The target was the thioredoxin domain of 5'-adenylylsulfate reductase-like 4 from Arabidopsis thaliana.

Target sequence: GVESDERPRFVAVTEGDERWLQIALDMIHKNKCDYVALLFYASWCPFSRSFRPSFDVISSLYSSIPHFAIKESSIKPSTLSKYGVHGFPTLLLLNSTMRARYRGTRMLDSLVAFYSDVTG

Starting nanobody sequence: EVQLLESGGGEVQPGGSLRLSCAASGFTFSDSIMSWYRQAPGKQREWVSVILPSGITVYAESVKGRFTISRDNAKNTLYLQMSSLRAEDTAVYYCAKIEITDVDPIYYWGQGTLVTVKP

The predicted pose of the binder on its target:
Amino acid sequence: GVESDERPRFVAVTEGDERWLQIALDMIHKNKCDYVALLFYASWCPFSRSFRPSFDVISSLYSSIPHFAIKESSIKPSTLSKYGVHGFPTLLLLNSTMRARYRGTRMLDSLVAFYSDVTG
Amino acid sequence: EVQLLESGGGEVQPGGSLRLSCAASGFTFSDSIMSWYRQAPGKQREWVSVILPSGITVYAESVKGRFTISRDNAKNTLYLQMSSLRAEDTAVYYCAKIEITDVDPIYYWGQGTLVTVKP
Repeated sequence: GVESDERPRFVAVTEGDERWLQIALDMIHKNKCDYVALLFYASWCPFSRSFRPSFDVISSLYSSIPHFAIKESSIKPSTLSKYGVHGFPTLLLLNSTMRARYRGTRMLDSLVAFYSDVTG
Repeated sequence: EVQLLESGGGEVQPGGSLRLSCAASGFTFSDSIMSWYRQAPGKQREWVSVILPSGITVYAESVKGRFTISRDNAKNTLYLQMSSLRAEDTAVYYCAKIEITDVDPIYYWGQGTLVTVKP
């Protein structure tokens, strides 16, 4: 532990890969959760790096939603195309019937609005 | 230098109310993400509520409908109005400023104020 805490020790983001993406989809199909959040990112992309802290914070505010960060190098290009991921970062909120793509900035206000609009 | 000072804690009976205050200085308060966290004895610090510069508020499920976060930008003061208090709300309550950076979020913490809900 660090006495001057830079961030919460229990951030709810799971680092995922192809397998974790399938687990996330299974959680929805088995009604284990209403939504999952997927952040597709690339370590070589400055925009992905600058976005990640906002994703970490939003995950702690919407802790009932499982949050997964999926590195581009850990997933097949064909799978990225299947989900319409053509650039990084890409944030999706999924339920059993829809995929909502976040098109806003890394500003927390925009993220909260998106989550609230999607989840109702 | 960021400074946060909580006050308003105390002992209260179940079903009672308290209002916590957090006096802030050393930053532009109106532009900041402000939040309340709490920590019960022997447990990890948990998030309670957040208020954004826009005025948007978000609450943990355990406090929705009972707690109200607000801010007074003219007085650089963050508030938490707590009502319908329960034994499980007993904790040290911390005021927090959250700063989103390009690397990791930075959390600035107050000293905390104790709320005890007597059984």

All structures and effects on binding were computed rather than measured, and may be mistaken.

Trial 1 made I56W in CDR2 of the starting binder, which had no reliable placement on the target and thus no assignable contacts. Predicted affinity was lower. The binder remained unsettled with the larger side chain, and I56 was kept.

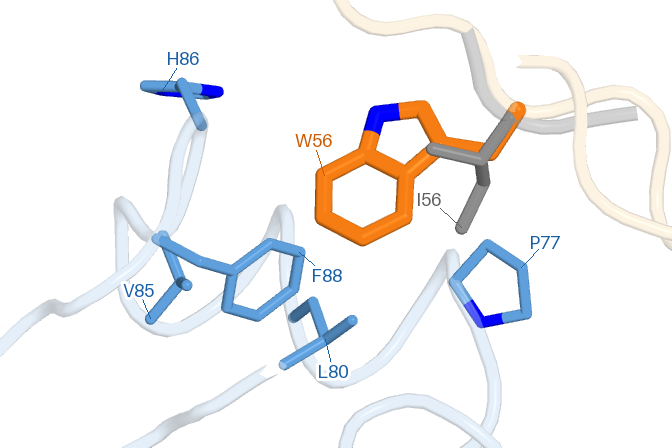
I56W, with the old binder overlaid on the new pose, the old side chain in gray, the new in orange, and target P77, L80, V85, H86 and F88 in blue. Here and below, any dashes link polar atoms that lie close in one sampled model; the text counts only contacts that most of the models share.

Trial 2 introduced P105L into CDR3 of the starting design. Computed binding went down. Leucine frees the backbone and adds bulk, but no dependable pose emerged to show whether either mattered.

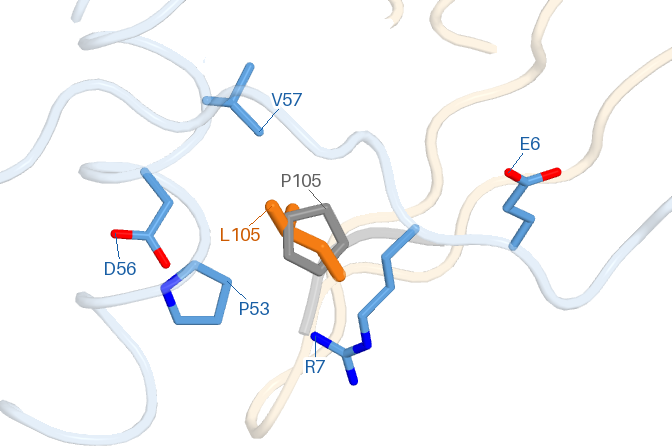
P105L beside target E6, R7, P53, D56 and V57.

In trial 3, I100Y put an aromatic ring into CDR3. The variant was predicted to bind more weakly than the start, and its placement was too uncertain to suggest why.

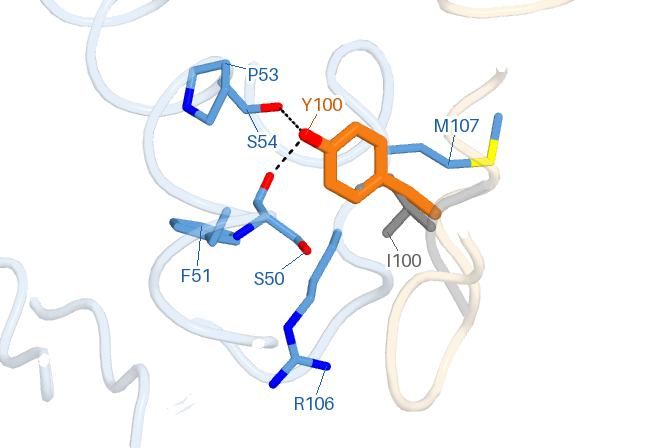
I100Y near target S50, F51, P53, S54, R106 and M107, with the old binder overlaid on the new pose.

Trial 4 lengthened a polar CDR2 side chain with S54Q. Predicted affinity decreased, again without a trustworthy interface to interpret.

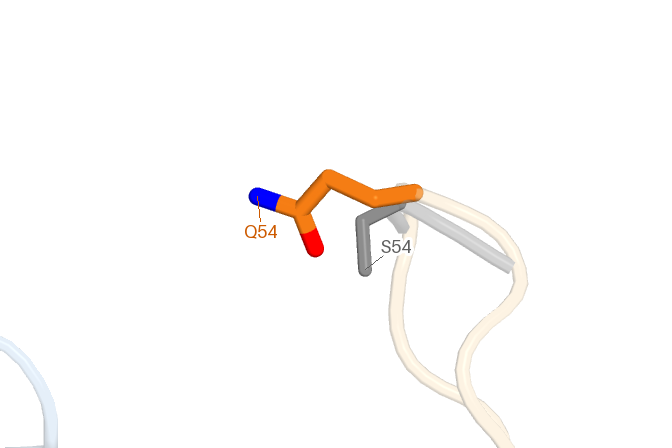
S54Q, with the old binder overlaid on the new pose and no target residue near enough to draw.

Trial 5, V103D, added a negative charge to CDR3. By the model, this variant was less likely to bind, and its position on the target stayed unresolved.

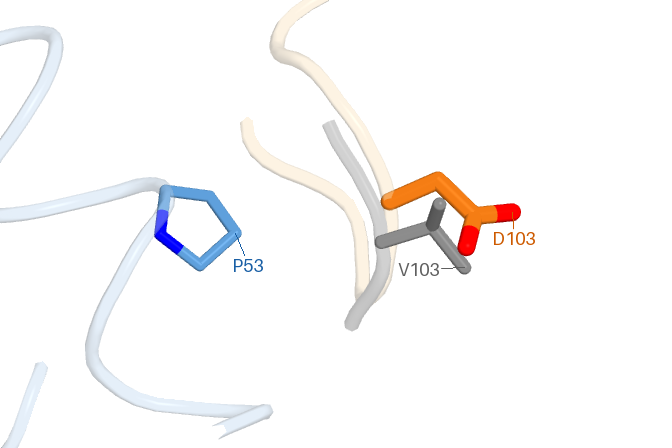
V103D beside target P53.

Trial 6 exchanged a small CDR2 hydrophobe for an aromatic through V58Y. Computed binding fell, with no reliable contacts to account for it. The starting sequence remained the working design.

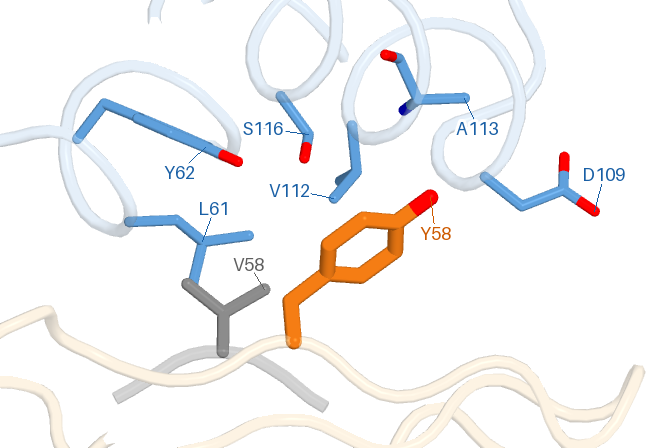
V58Y among target L61, Y62, D109, V112, A113 and S116.

Trial 7 reversed a CDR3 charge with D104K, at an aspartate that had no assignable partners. Predicted affinity was far higher. The binder now took a defined pose, in which K104 only grazed target E6 and P53. Because target E3, D5 and E6 form an acidic stretch, relief of charge repulsion seemed a likelier cause than direct packing. This variant became the working design.

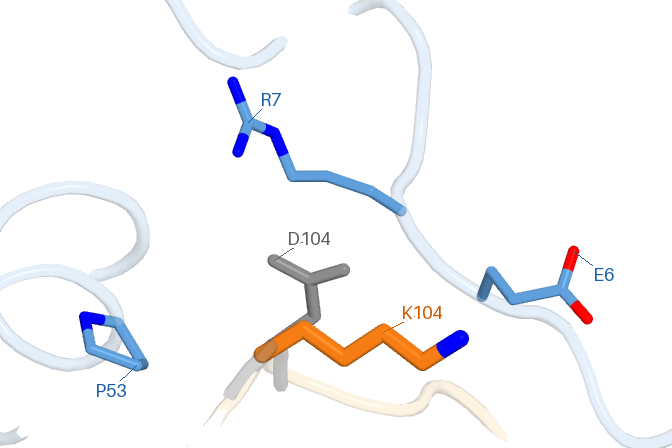
D104K beside target E6, R7 and P53.

Trial 8 made P105V, replacing a CDR3 proline that rested against target P53 and V57. The variant was predicted to bind more tightly, and the substitution was carried forward. V105 met the same two residues, so the contacts alone did not explain the gain. A compact, branched side chain may have fitted this hydrophobic surface while easing proline's constraint on the backbone.

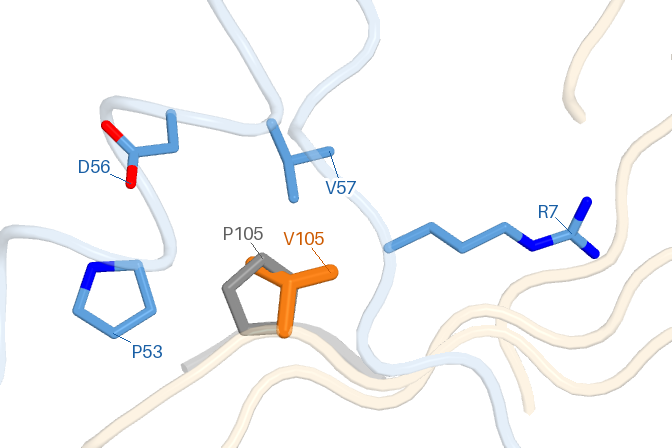
P105V beside target R7, P53, D56 and V57.

In trial 9, Y107I removed a CDR3 ring that lay against target F10. Computed binding went down sharply. I107 contacted target P8 and formed a main-chain hydrogen bond with target D5, while binder K104 settled against target E6. These additions apparently could not replace the aromatic contact with F10, and the working design kept Y107.

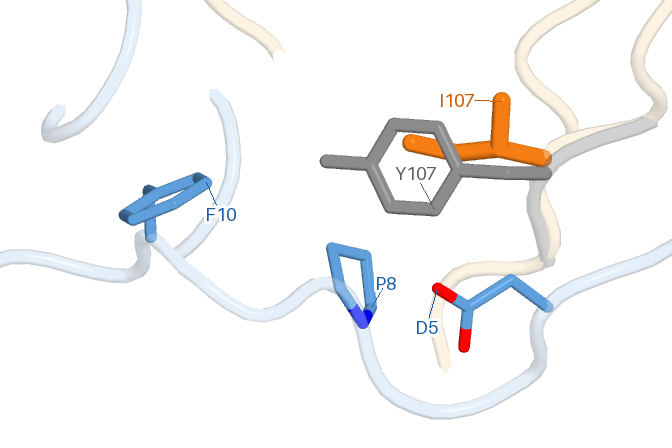
Y107I with target D5, P8 and F10.

Trial 10 tested L52I in CDR2, where the leucine packed against target L108, D109 and V112. Predicted affinity was much lower. I52 still reached L108 and D109 but lost V112. Moving the branch closer to the backbone probably spoiled a close fit, suggesting that shape mattered here as well as hydrophobicity. L52 was retained.

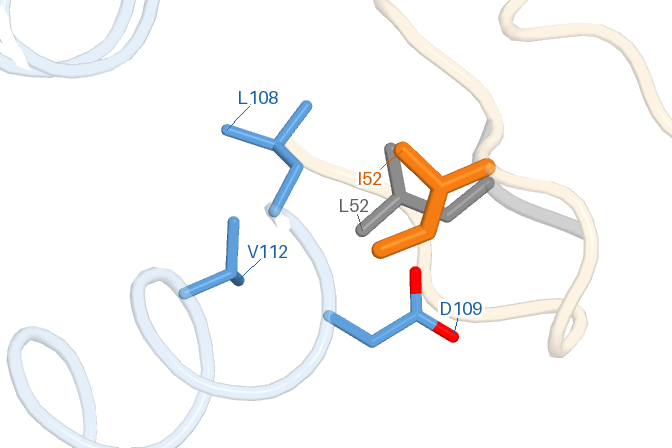
L52I with target L108, D109 and V112.

Trial 11 made V103T at a CDR3 valine that only brushed target P53. Predicted affinity was essentially unchanged. The similarly sized threonine made the same marginal contact, consistent with a position at the edge of the interface. The working design kept V103.

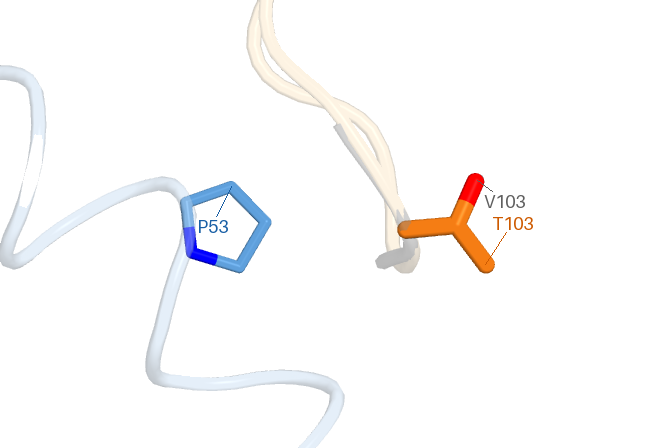
V103T beside target P53.

Trial 12 introduced I33R in CDR1, where the isoleucine sat against target L108. The model made this variant far less likely to bind. R33 still touched L108, but the pose shifted and binder I100 lost its contact with target S54. A long, charged side chain was probably hard to accommodate on this nonpolar patch, and the substitution was dropped.

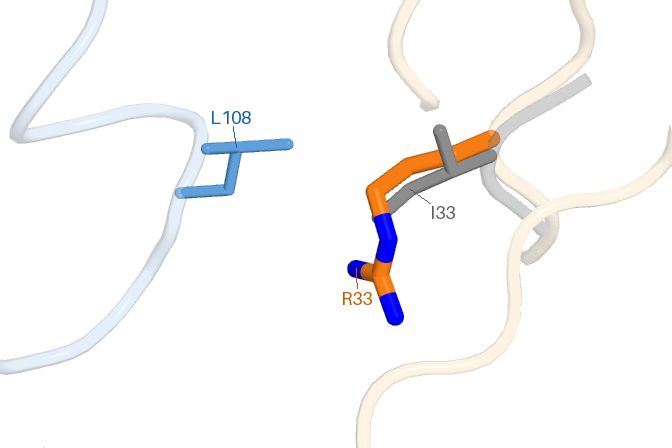
I33R beside target L108.

Trial 13 combined P53Q+I56R in CDR2. Binder P53 had only skimmed target D109, and binder I56 had lightly touched target D109 and V112. Predicted affinity increased, and both substitutions entered the working design. Q53 had no persistent partner, whereas R56 formed a salt bridge with D109 and packed against target V112 and A113. In CDR3, V105 gained contact with target P8, and I106 with target S4. Arginine, able to pair its charge with an acid while laying its aliphatic stem along a helix, was a plausible contributor, but neither substitution was tested alone.

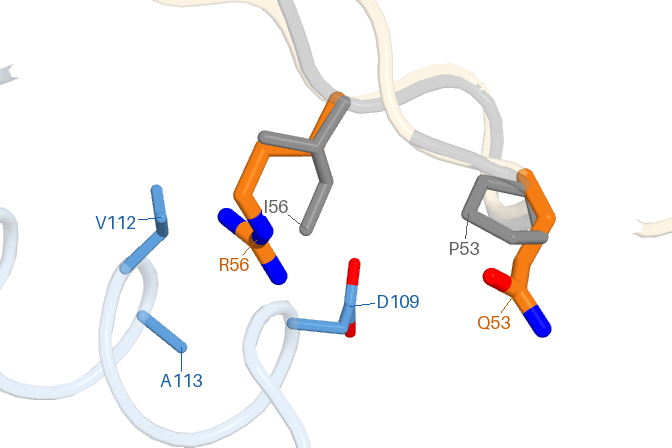
P53Q+I56R with target D109, V112 and A113.

Trial 14 made R56I+K104E. Binder R56 had bridged to target D109 and lain against V112 and A113, while binder K104 had made glancing contacts with target S4, D5, E6 and P53. The variant was predicted to bind far more weakly. I56 only grazed D109 and V112, and E104 only target P53. Binder D102 exchanged its contact with target S50 for a salt bridge with target R106, binder V105 lost target P8, and binder R45 was no longer near the like charge of target R9. Losing the D109 salt bridge and returning an acid to the vicinity of target D5 and E6 could both have contributed. Neither substitution was kept.

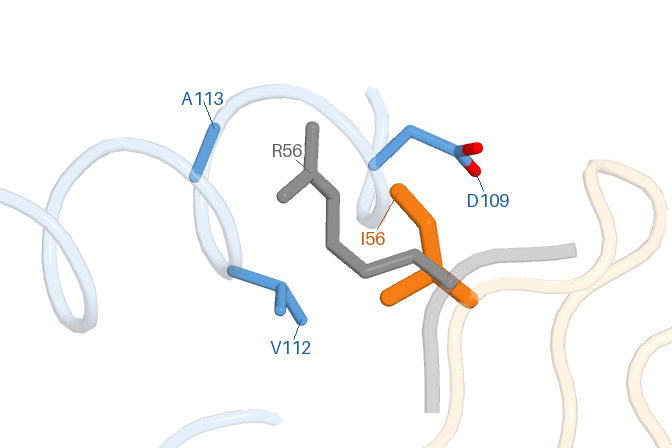
R56I with target D109, V112 and A113.

Trial 15 made R56I+V105P, removing the same arginine from target D109, V112 and A113, together with the valine that covered target P8, P53 and V57. Predicted affinity decreased. I56 touched D109 without a salt bridge, and P105 held target P53 and V57 but not P8. Binder L52 lost target V112, and binder V58 lost target Y62. Binder D102 again paired with target R106, and binder R45 again parted from target R9, evidently without making up the loss. The milder decline than in trial 14, which shared R56I, suggested that K104E cost more than V105P. The working design was unchanged.

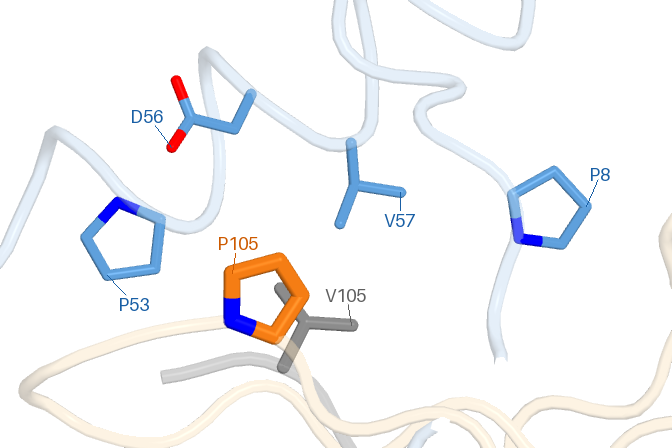
V105P with target P8, P53, D56 and V57.

Trial 16 tested V105L, enlarging the CDR3 side chain that lay against target P8, P53 and V57. Computed binding dropped steeply. L105 retained only V57. Binder Y107 and W109 gained main-chain hydrogen bonds with target D5 and E3, respectively, and binder Y108 replaced I106 against target S4. Binder R45 left both R9 and F10 of the target. Leucine was probably too long for the site, displacing the pairing between CDR3 and the target's N-terminal strand. V105 was retained.

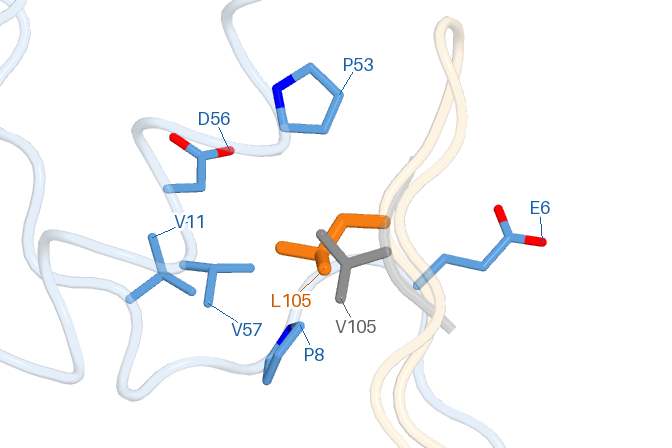
V105L among target E6, P8, V11, P53, D56 and V57.

The best design overall came from trial 13 and carried P53Q+I56R+D104K+P105V. Its predicted affinity was far higher than that of the start, and its interface was modelled with confidence.

Final nanobody sequence: EVQLLESGGGEVQPGGSLRLSCAASGFTFSDSIMSWYRQAPGKQREWVSVILQSGRTVYAESVKGRFTISRDNAKNTLYLQMSSLRAEDTAVYYCAKIEITDVKVIYYWGQGTLVTVKP

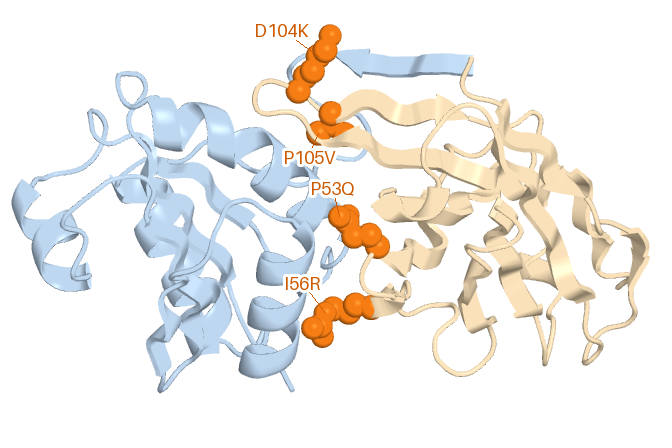
The whole final complex, with the target in pale blue, the binder in pale orange and the side chains that differ from the start as orange spheres.

Taken together, the predictions favored closely fitted hydrophobic side chains against the target's helices. Around target L108 and V112, these were binder I33, L52 and V58, while target D109 accepted a hydrogen bond from binder S54 and a salt bridge from binder R56. Binder W47 and V50 covered target L61, and binder I100 and a compact valine at 105 covered target P53 and V57.

Along the target's N-terminal segment, the predictions favored an aromatic residue at binder position 107 against target F10, which framework Y37, R45 and W109 also contacted. Binder Y107 and W109 made main-chain hydrogen bonds to target E3 and G1, and lysine was preferred at binder position 104, near the acidic stretch. They disfavored an acid at 104, leucine or proline at 105, isoleucine at 52 or 107, arginine at 33, and both combinations that removed R56.